Scientist: The target is a bacterial SRPBCC domain-containing protein.

Target sequence: MKKEIKTEIIINATPSKVWDILLNFEAYPSWNPFIQTIKGNPEVNNTIQVTIAPPEGSNMTFKPIILENETNRKLVWEGKLFIRGFFDGKHRFDLFENEEGTTSFVHSEEFSGLLVGLFNLEKTKQGFVLMNESLKNRAESD

Starting minibinder sequence: HIIEARDVAAEVIALIAEARAARRAHPQARIELPRDIDYRYEGLPRRLDVIARMPPGTDDMTLAMRFTDPDGNTEDARMDVQ

This is the structural model for those sequences.
Amino acid sequence: MKKEIKTEIIINATPSKVWDILLNFEAYPSWNPFIQTIKGNPEVNNTIQVTIAPPEGSNMTFKPIILENETNRKLVWEGKLFIRGFFDGKHRFDLFENEEGTTSFVHSEEFSGLLVGLFNLEKTKQGFVLMNESLKNRAESD
Amino acid sequence: HIIEARDVAAEVIALIAEARAARRAHPQARIELPRDIDYRYEGLPRRLDVIARMPPGTDDMTLAMRFTDPDGNTEDARMDVQ
Repeated sequence: MKKEIKTEIIINATPSKVWDILLNFEAYPSWNPFIQTIKGNPEVNNTIQVTIAPPEGSNMTFKPIILENETNRKLVWEGKLFIRGFFDGKHRFDLFENEEGTTSFVHSEEFSGLLVGLFNLEKTKQGFVLMNESLKNRAESD
Repeated sequence: HIIEARDVAAEVIALIAEARAARRAHPQARIELPRDIDYRYEGLPRRLDVIARMPPGTDDMTLAMRFTDPDGNTEDARMDVQ
């Protein structure tokens, strides 16, 4: 069973400015309404700790592994709830530079596993949208 | 009793069904049903503690889950049921 969340937003800032916000994990509590904290070094193959707060939900903490980190382009991680194949998530930040120098930010996650069909992901998608809007506001400020 | 990892999904499905039956029997009650699942994965013991919760007067359900690995480390997850 597979499900996907894919959201996109145009940010009137350069990819490098957006990237610097995304990789400044210490500042996440000050702006990010969905990803409350990220702890750890985002080098490929490292485990990081991510805490999310879905709308109207309790905080949840995951320890995903970084799969890809390409400066100004993408950050990809993958985590599981308990064992691989039950409920796995591959999460992506993708940045694309537009002709005018602004950024198309694609925020997505692919979910797979035996339990995926049991869960409603609409609140998780709402969390992505809220984060995207806050990222846009922060990147366009100052 | 320890089950194999491949059978954990069936236990979670059974818990969901039990909670829905309890809602049908008690339309306005707060439903909180725990299930403790000991399972084996790659030969090692693991544990899943689950609570199915339904607020009074609704069919909305969440699962509060705590996974414990062989070393005793835990991870928590909270998921809305479809």

Colleague: All structures and binding effects here are computed predictions, not experimental measurements.

Scientist: Does the binder substitution A25R reduce its hold on the target?

Colleague: No, the predicted hold is about the same. Neither alanine nor arginine at this spot in helix 1 makes steady contact with the target, which probably explains the indifference. The starting design remains the running best.

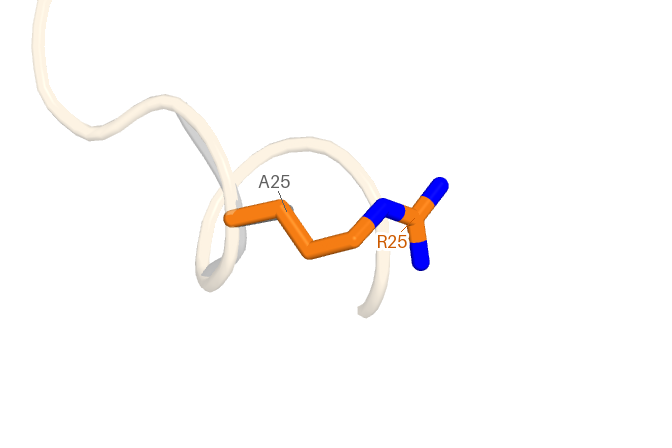
A25R, with the old binder laid onto the new pose, the old side chain gray and the new orange; target residues, blue in close-ups, are too distant to appear. In every panel, a dashed line is a polar contact in that particular model; the discussion ignores those that don't recur across predictions.

Scientist: Does Q82F make it a weaker binder?

Colleague: Yes, it is predicted to be weaker. The binder's terminal Q82 forms a backbone hydrogen bond with target L118 and rests against F119 and N120. Phenylalanine leaves the binding pose uncertain. It has the same backbone groups, so its bulk or lack of polarity may be responsible.

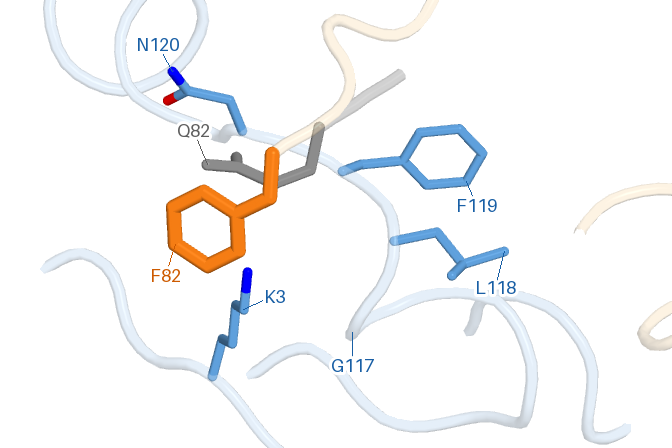
Q82F with target K3, L118, F119 and N120.

Scientist: Is M79R harmful or helpful to the complex?

Colleague: Harmful, by prediction. M79, on binder strand 4, lies against target F87 and F119. With arginine there is no reliable pose, plausibly because burying a charge in that hydrophobic patch is costly.

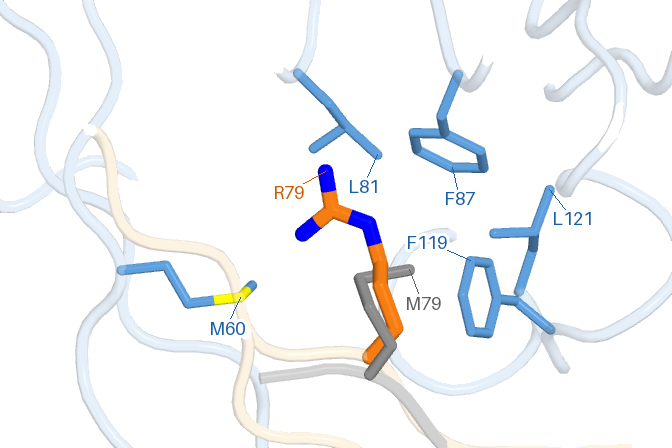
M79R with target M60, F87 and F119.

Scientist: Does M79W loosen the hold?

Colleague: Yes, the modelled hold is reduced, and the binder cannot be placed with confidence. Tryptophan is largely hydrophobic, but its rigid rings may not fit where flexible methionine meets target F87 and F119.

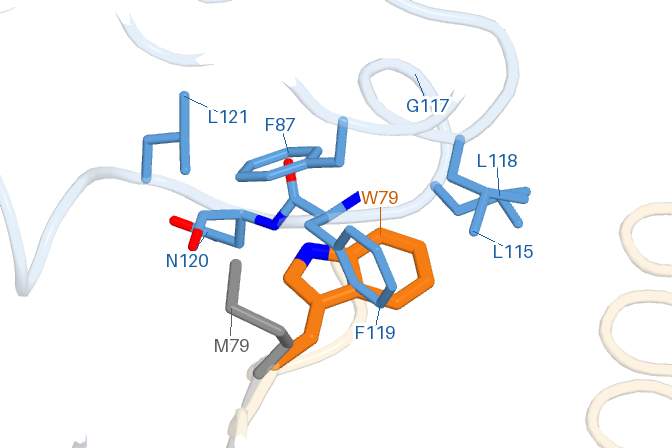
M79W laid onto the earlier design's pose, with target F87, L118 and F119.

Scientist: Is the D80Q design a weaker binder?

Colleague: Yes, weaker binding is expected. D80 on binder strand 4 pairs its backbone with target N120 and forms a salt bridge with K123. Neutral glutamine cannot supply that charge pairing, which may be why no clear pose emerges.

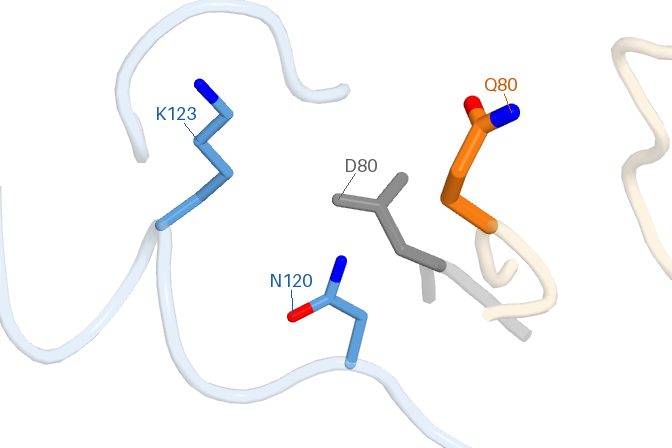
D80Q with target N120 and K123.

Scientist: Does F67W harm or help the complex?

Colleague: Neither; the prediction is roughly neutral. F67 on binder strand 3 sits against target F82. Tryptophan keeps that contact and reaches target L115, while binder R78 gains a hydrogen bond to the backbone of target E56. The added contacts bring no clear benefit, so F67 stays.

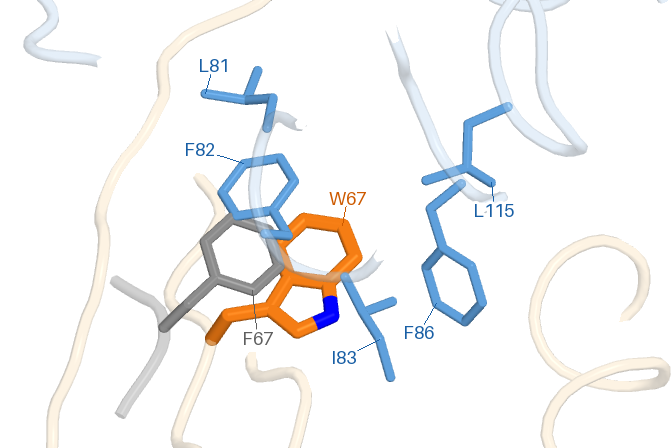
F67W with target F82, F86 and L115.

Scientist: Does F67L reduce the hold?

Colleague: No, the computed hold is essentially unaffected. Leucine meets target F82 as phenylalanine does, suggesting that this contact needs no aromatic ring from the binder. The running best is unchanged.

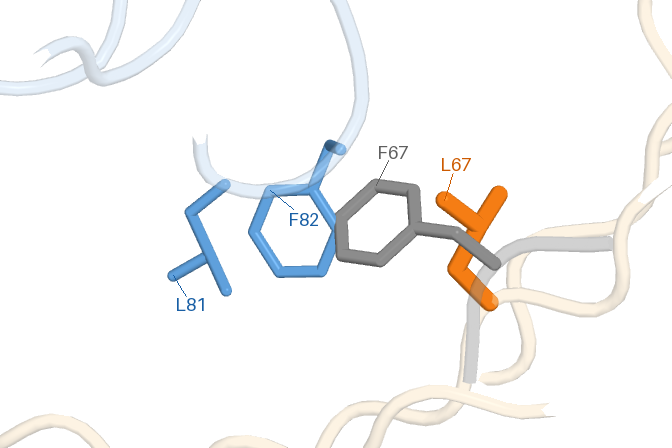
F67L with target L81 and F82.

Scientist: Does L63I weaken binding?

Colleague: Yes, predicted binding is weaker. L63 on binder strand 3 leans on target F119, whereas the isoleucine design has no dependable placement. Isoleucine branches closer to the backbone, so shape may matter here even when size is conserved.

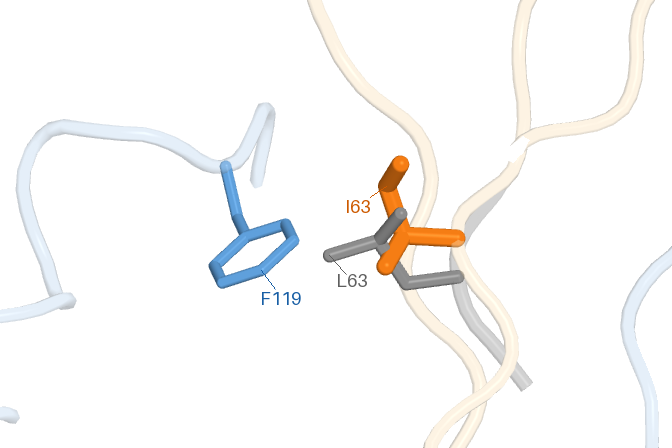
L63I with target F119.

Scientist: Is R6E harmful or helpful?

Colleague: Harmful to the modelled complex, whose arrangement becomes uncertain. The substitution reverses a charge on binder helix 1, but R6 has no persistent contact with the target, so the contacts don't explain the result.

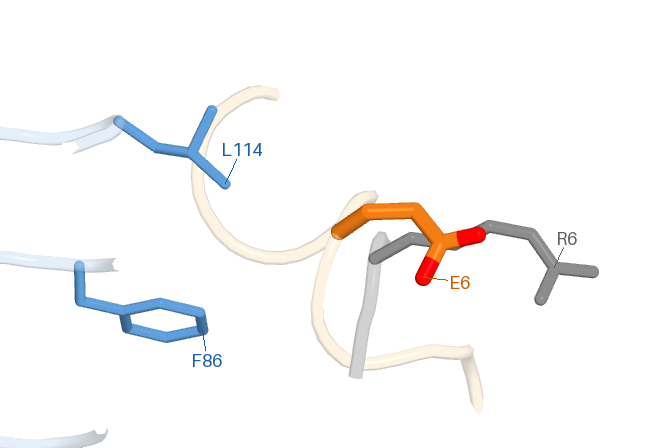
R6E with target F86 and L114.

Scientist: Does V81S lessen the binder's grip?

Colleague: Yes, the predicted grip is reduced. V81, in the binder's terminal loop, only grazes target L118, F119 and N120, yet serine leaves the pose unresolved. Valine favors an extended backbone and may help position the neighboring D80 and Q82 for their hydrogen bonds.

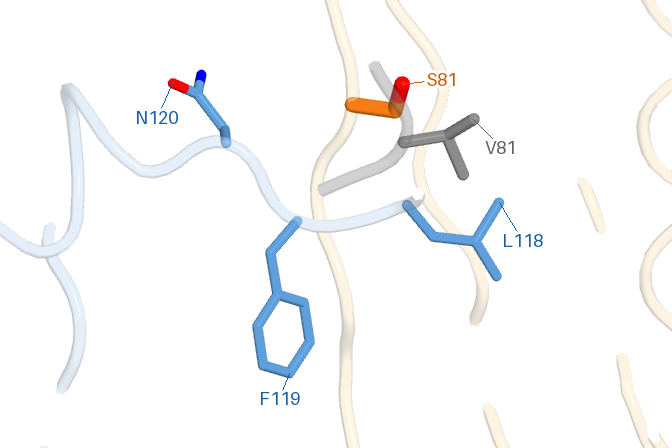
V81S with target L118, F119 and N120.

Scientist: Does Q82V give a weaker binder?

Colleague: Yes, it is computed to be weaker. Glutamine's contacts with target L118, F119 and N120 give way to an uncertain pose. Since valine and the much larger phenylalanine both do worse, bulk alone seems an unlikely cause, and this end may prefer a flexible, polar side chain.

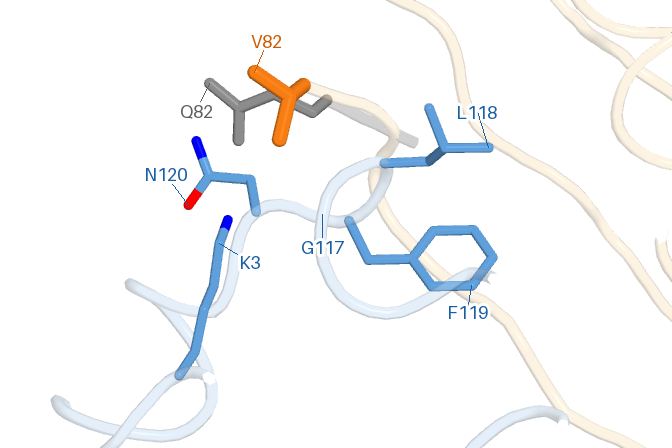
Q82V with target K3, L118, F119 and N120.

Scientist: Does M79L hurt or help the complex?

Colleague: It is predicted to hurt. Even this conservative substitution yields no trustworthy pose. Together with arginine and tryptophan, it suggests that the space by target F87 and F119 suits methionine's slim, unbranched, nonpolar chain. The starting design is still the running best.

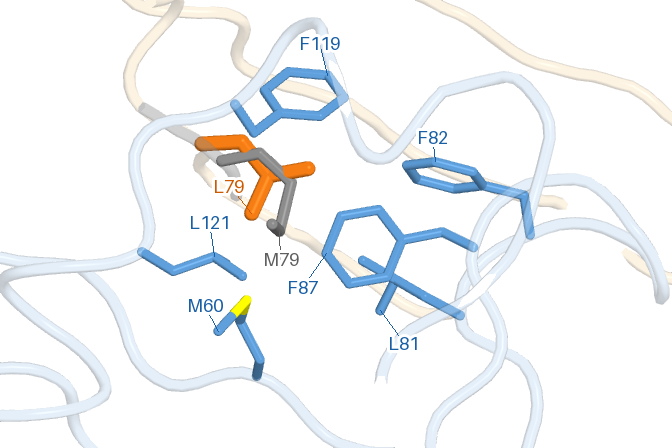
M79L with target M60, F87 and F119.

Scientist: Does I13A reduce the hold?

Colleague: No, the predicted hold becomes far firmer. I13 on binder helix 1 presses against target L118, which alanine only brushes. Binder I16 now meets L118 and binder R46 meets target I83, although binder L63 loses its contact with target F119. The smaller side chain may let the helix settle more comfortably against the target. I13A is carried forward in the new running best.

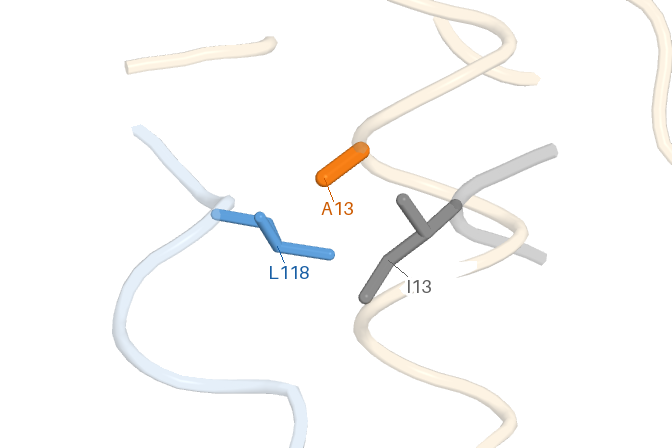
I13A with target L118.

Scientist: On that background, does A77M make a weaker binder?

Colleague: Yes, far weaker in the prediction. A77 on binder strand 4 nestles against target F82, while methionine contacts target F87 and F119 instead. Those are the partners of binder M79, so the longer chain may crowd an occupied patch. A77 stays.

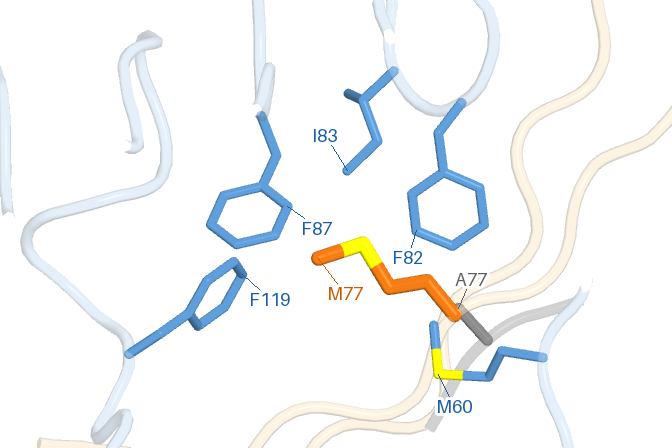
A77M with target F82, F87 and F119.

Scientist: Is V81N harmful or helpful to the complex?

Colleague: Very harmful, as modelled. Valine lightly touches target L118, F119 and N120, and with asparagine the binder has no well-defined placement. Like serine, asparagine is polar and less inclined to an extended backbone, and either property could matter. V81 is retained.

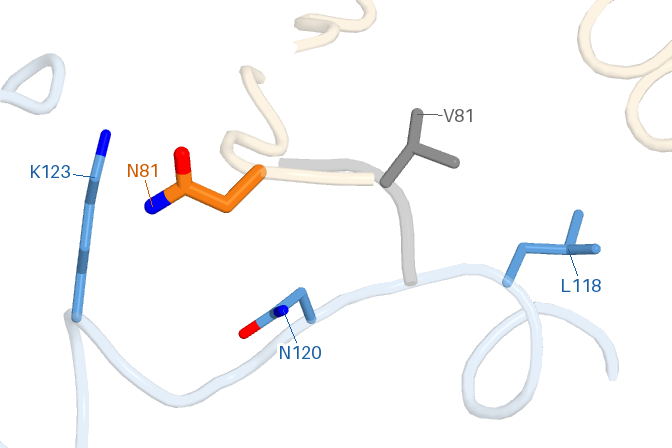
V81N laid onto the earlier design's pose, with target L118, N120 and K123.

Scientist: Does R78V loosen the hold?

Colleague: No, a firmer hold is expected. Both side chains on binder strand 4 contact target S58, and binder Y41 loses a hydrogen bond to the backbone of target R84, so the contacts don't account for the gain. Perhaps valine's preference for strands steadies this one. R78V joins I13A in the running best.

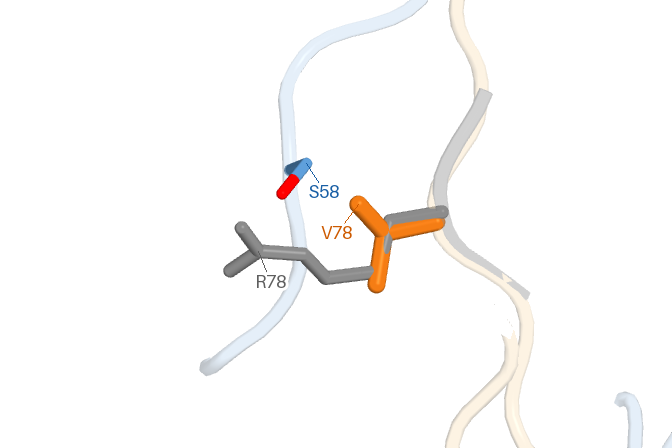
R78V with target S58.

Scientist: Does F67H weaken the binder?

Colleague: No, it is predicted to bind far more strongly. In the running best, F67 touches target F82 and F86, while histidine keeps only F82. Binder L48 and M65 gain contact with that same F82, and binder Y39 with target I83, though binder A5 loses target F86.

A compact, polar residue may let its neighbors close around F82. Size alone is a doubtful explanation, since leucine makes little difference, albeit in the starting design. F67H is carried forward.

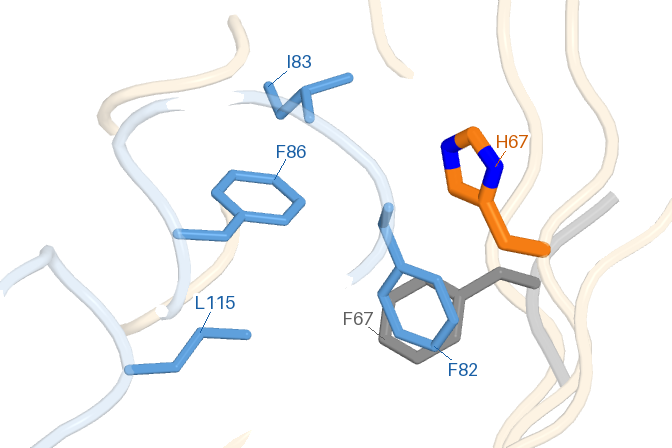
F67H with target F82, I83, F86 and L115.

Scientist: Is H67N harmful or helpful?

Colleague: Neither; the computed effect is roughly neutral. Asparagine preserves histidine's contact with target F82, while binder Y39 loses touch with target I83. That fits the idea that a compact, polar side chain serves here, with or without a ring. The running best keeps H67.

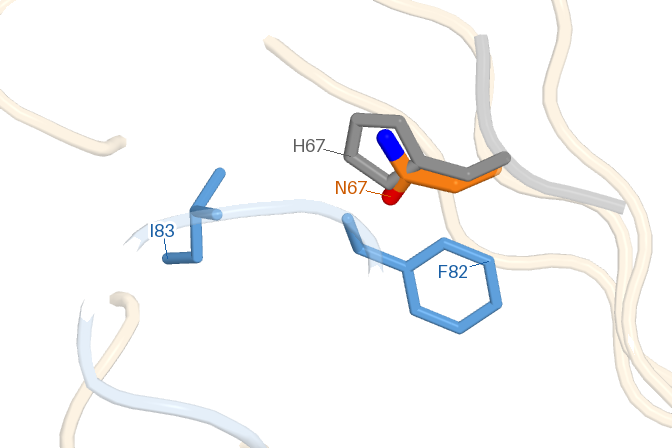
H67N with target F82 and I83.

Scientist: Which design is best overall?

Colleague: The one combining I13A, R78V and F67H. It is predicted to bind far better than the start, with a confidently modelled interface.

Final sequence: HIIEARDVAAEVAALIAEARAARRAHPQARIELPRDIDYRYEGLPRRLDVIARMPPGTDDMTLAMRHTDPDGNTEDAVMDVQ

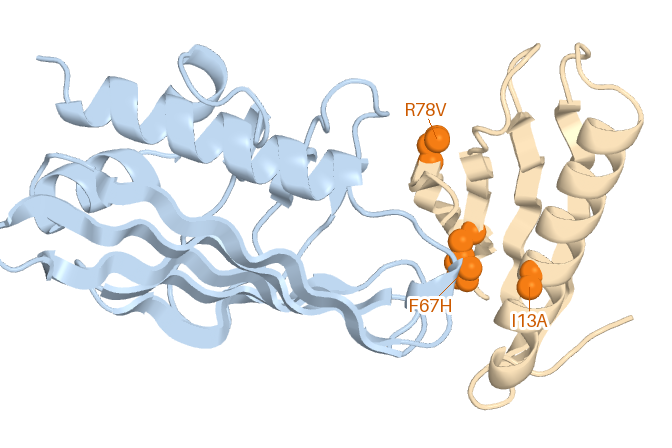
The whole final complex, with the target pale blue, the binder pale orange and the I13A, R78V and F67H side chains as orange spheres.

Scientist: What does this target want from a binder?

Colleague: The predictions favor hydrophobic cover for its greasy loops. On the binder's helix, V8 meets target F86, A9 meets target L114, and V12 and I16 meet target L118. From the binder's sheet, Y39, Y41 and R46 cover target I83, while binder L48, M65, H67 and A77 gather around target F82. Binder E75 adds a hydrogen bond to that residue's backbone.

Toward the binder's end, they favor valine at 78 beside target S58, flexible methionine at 79 against target M60, F87 and F119, and a negative charge at 80 for target K123. Binder D80 and Q82 also make backbone hydrogen bonds with target N120 and L118, respectively, and Q82 hydrogen-bonds to target K3.

Fit appears to count for more than bulk, with alanine preferred at binder positions 13 and 77, and histidine or asparagine at 67. The predictions argue against charged, bulky or branched replacements at 79, small polar ones at 81 and hydrophobic ones at 82. At least in the starting design, they also disfavor isoleucine at 63 and reversing the charge at 6.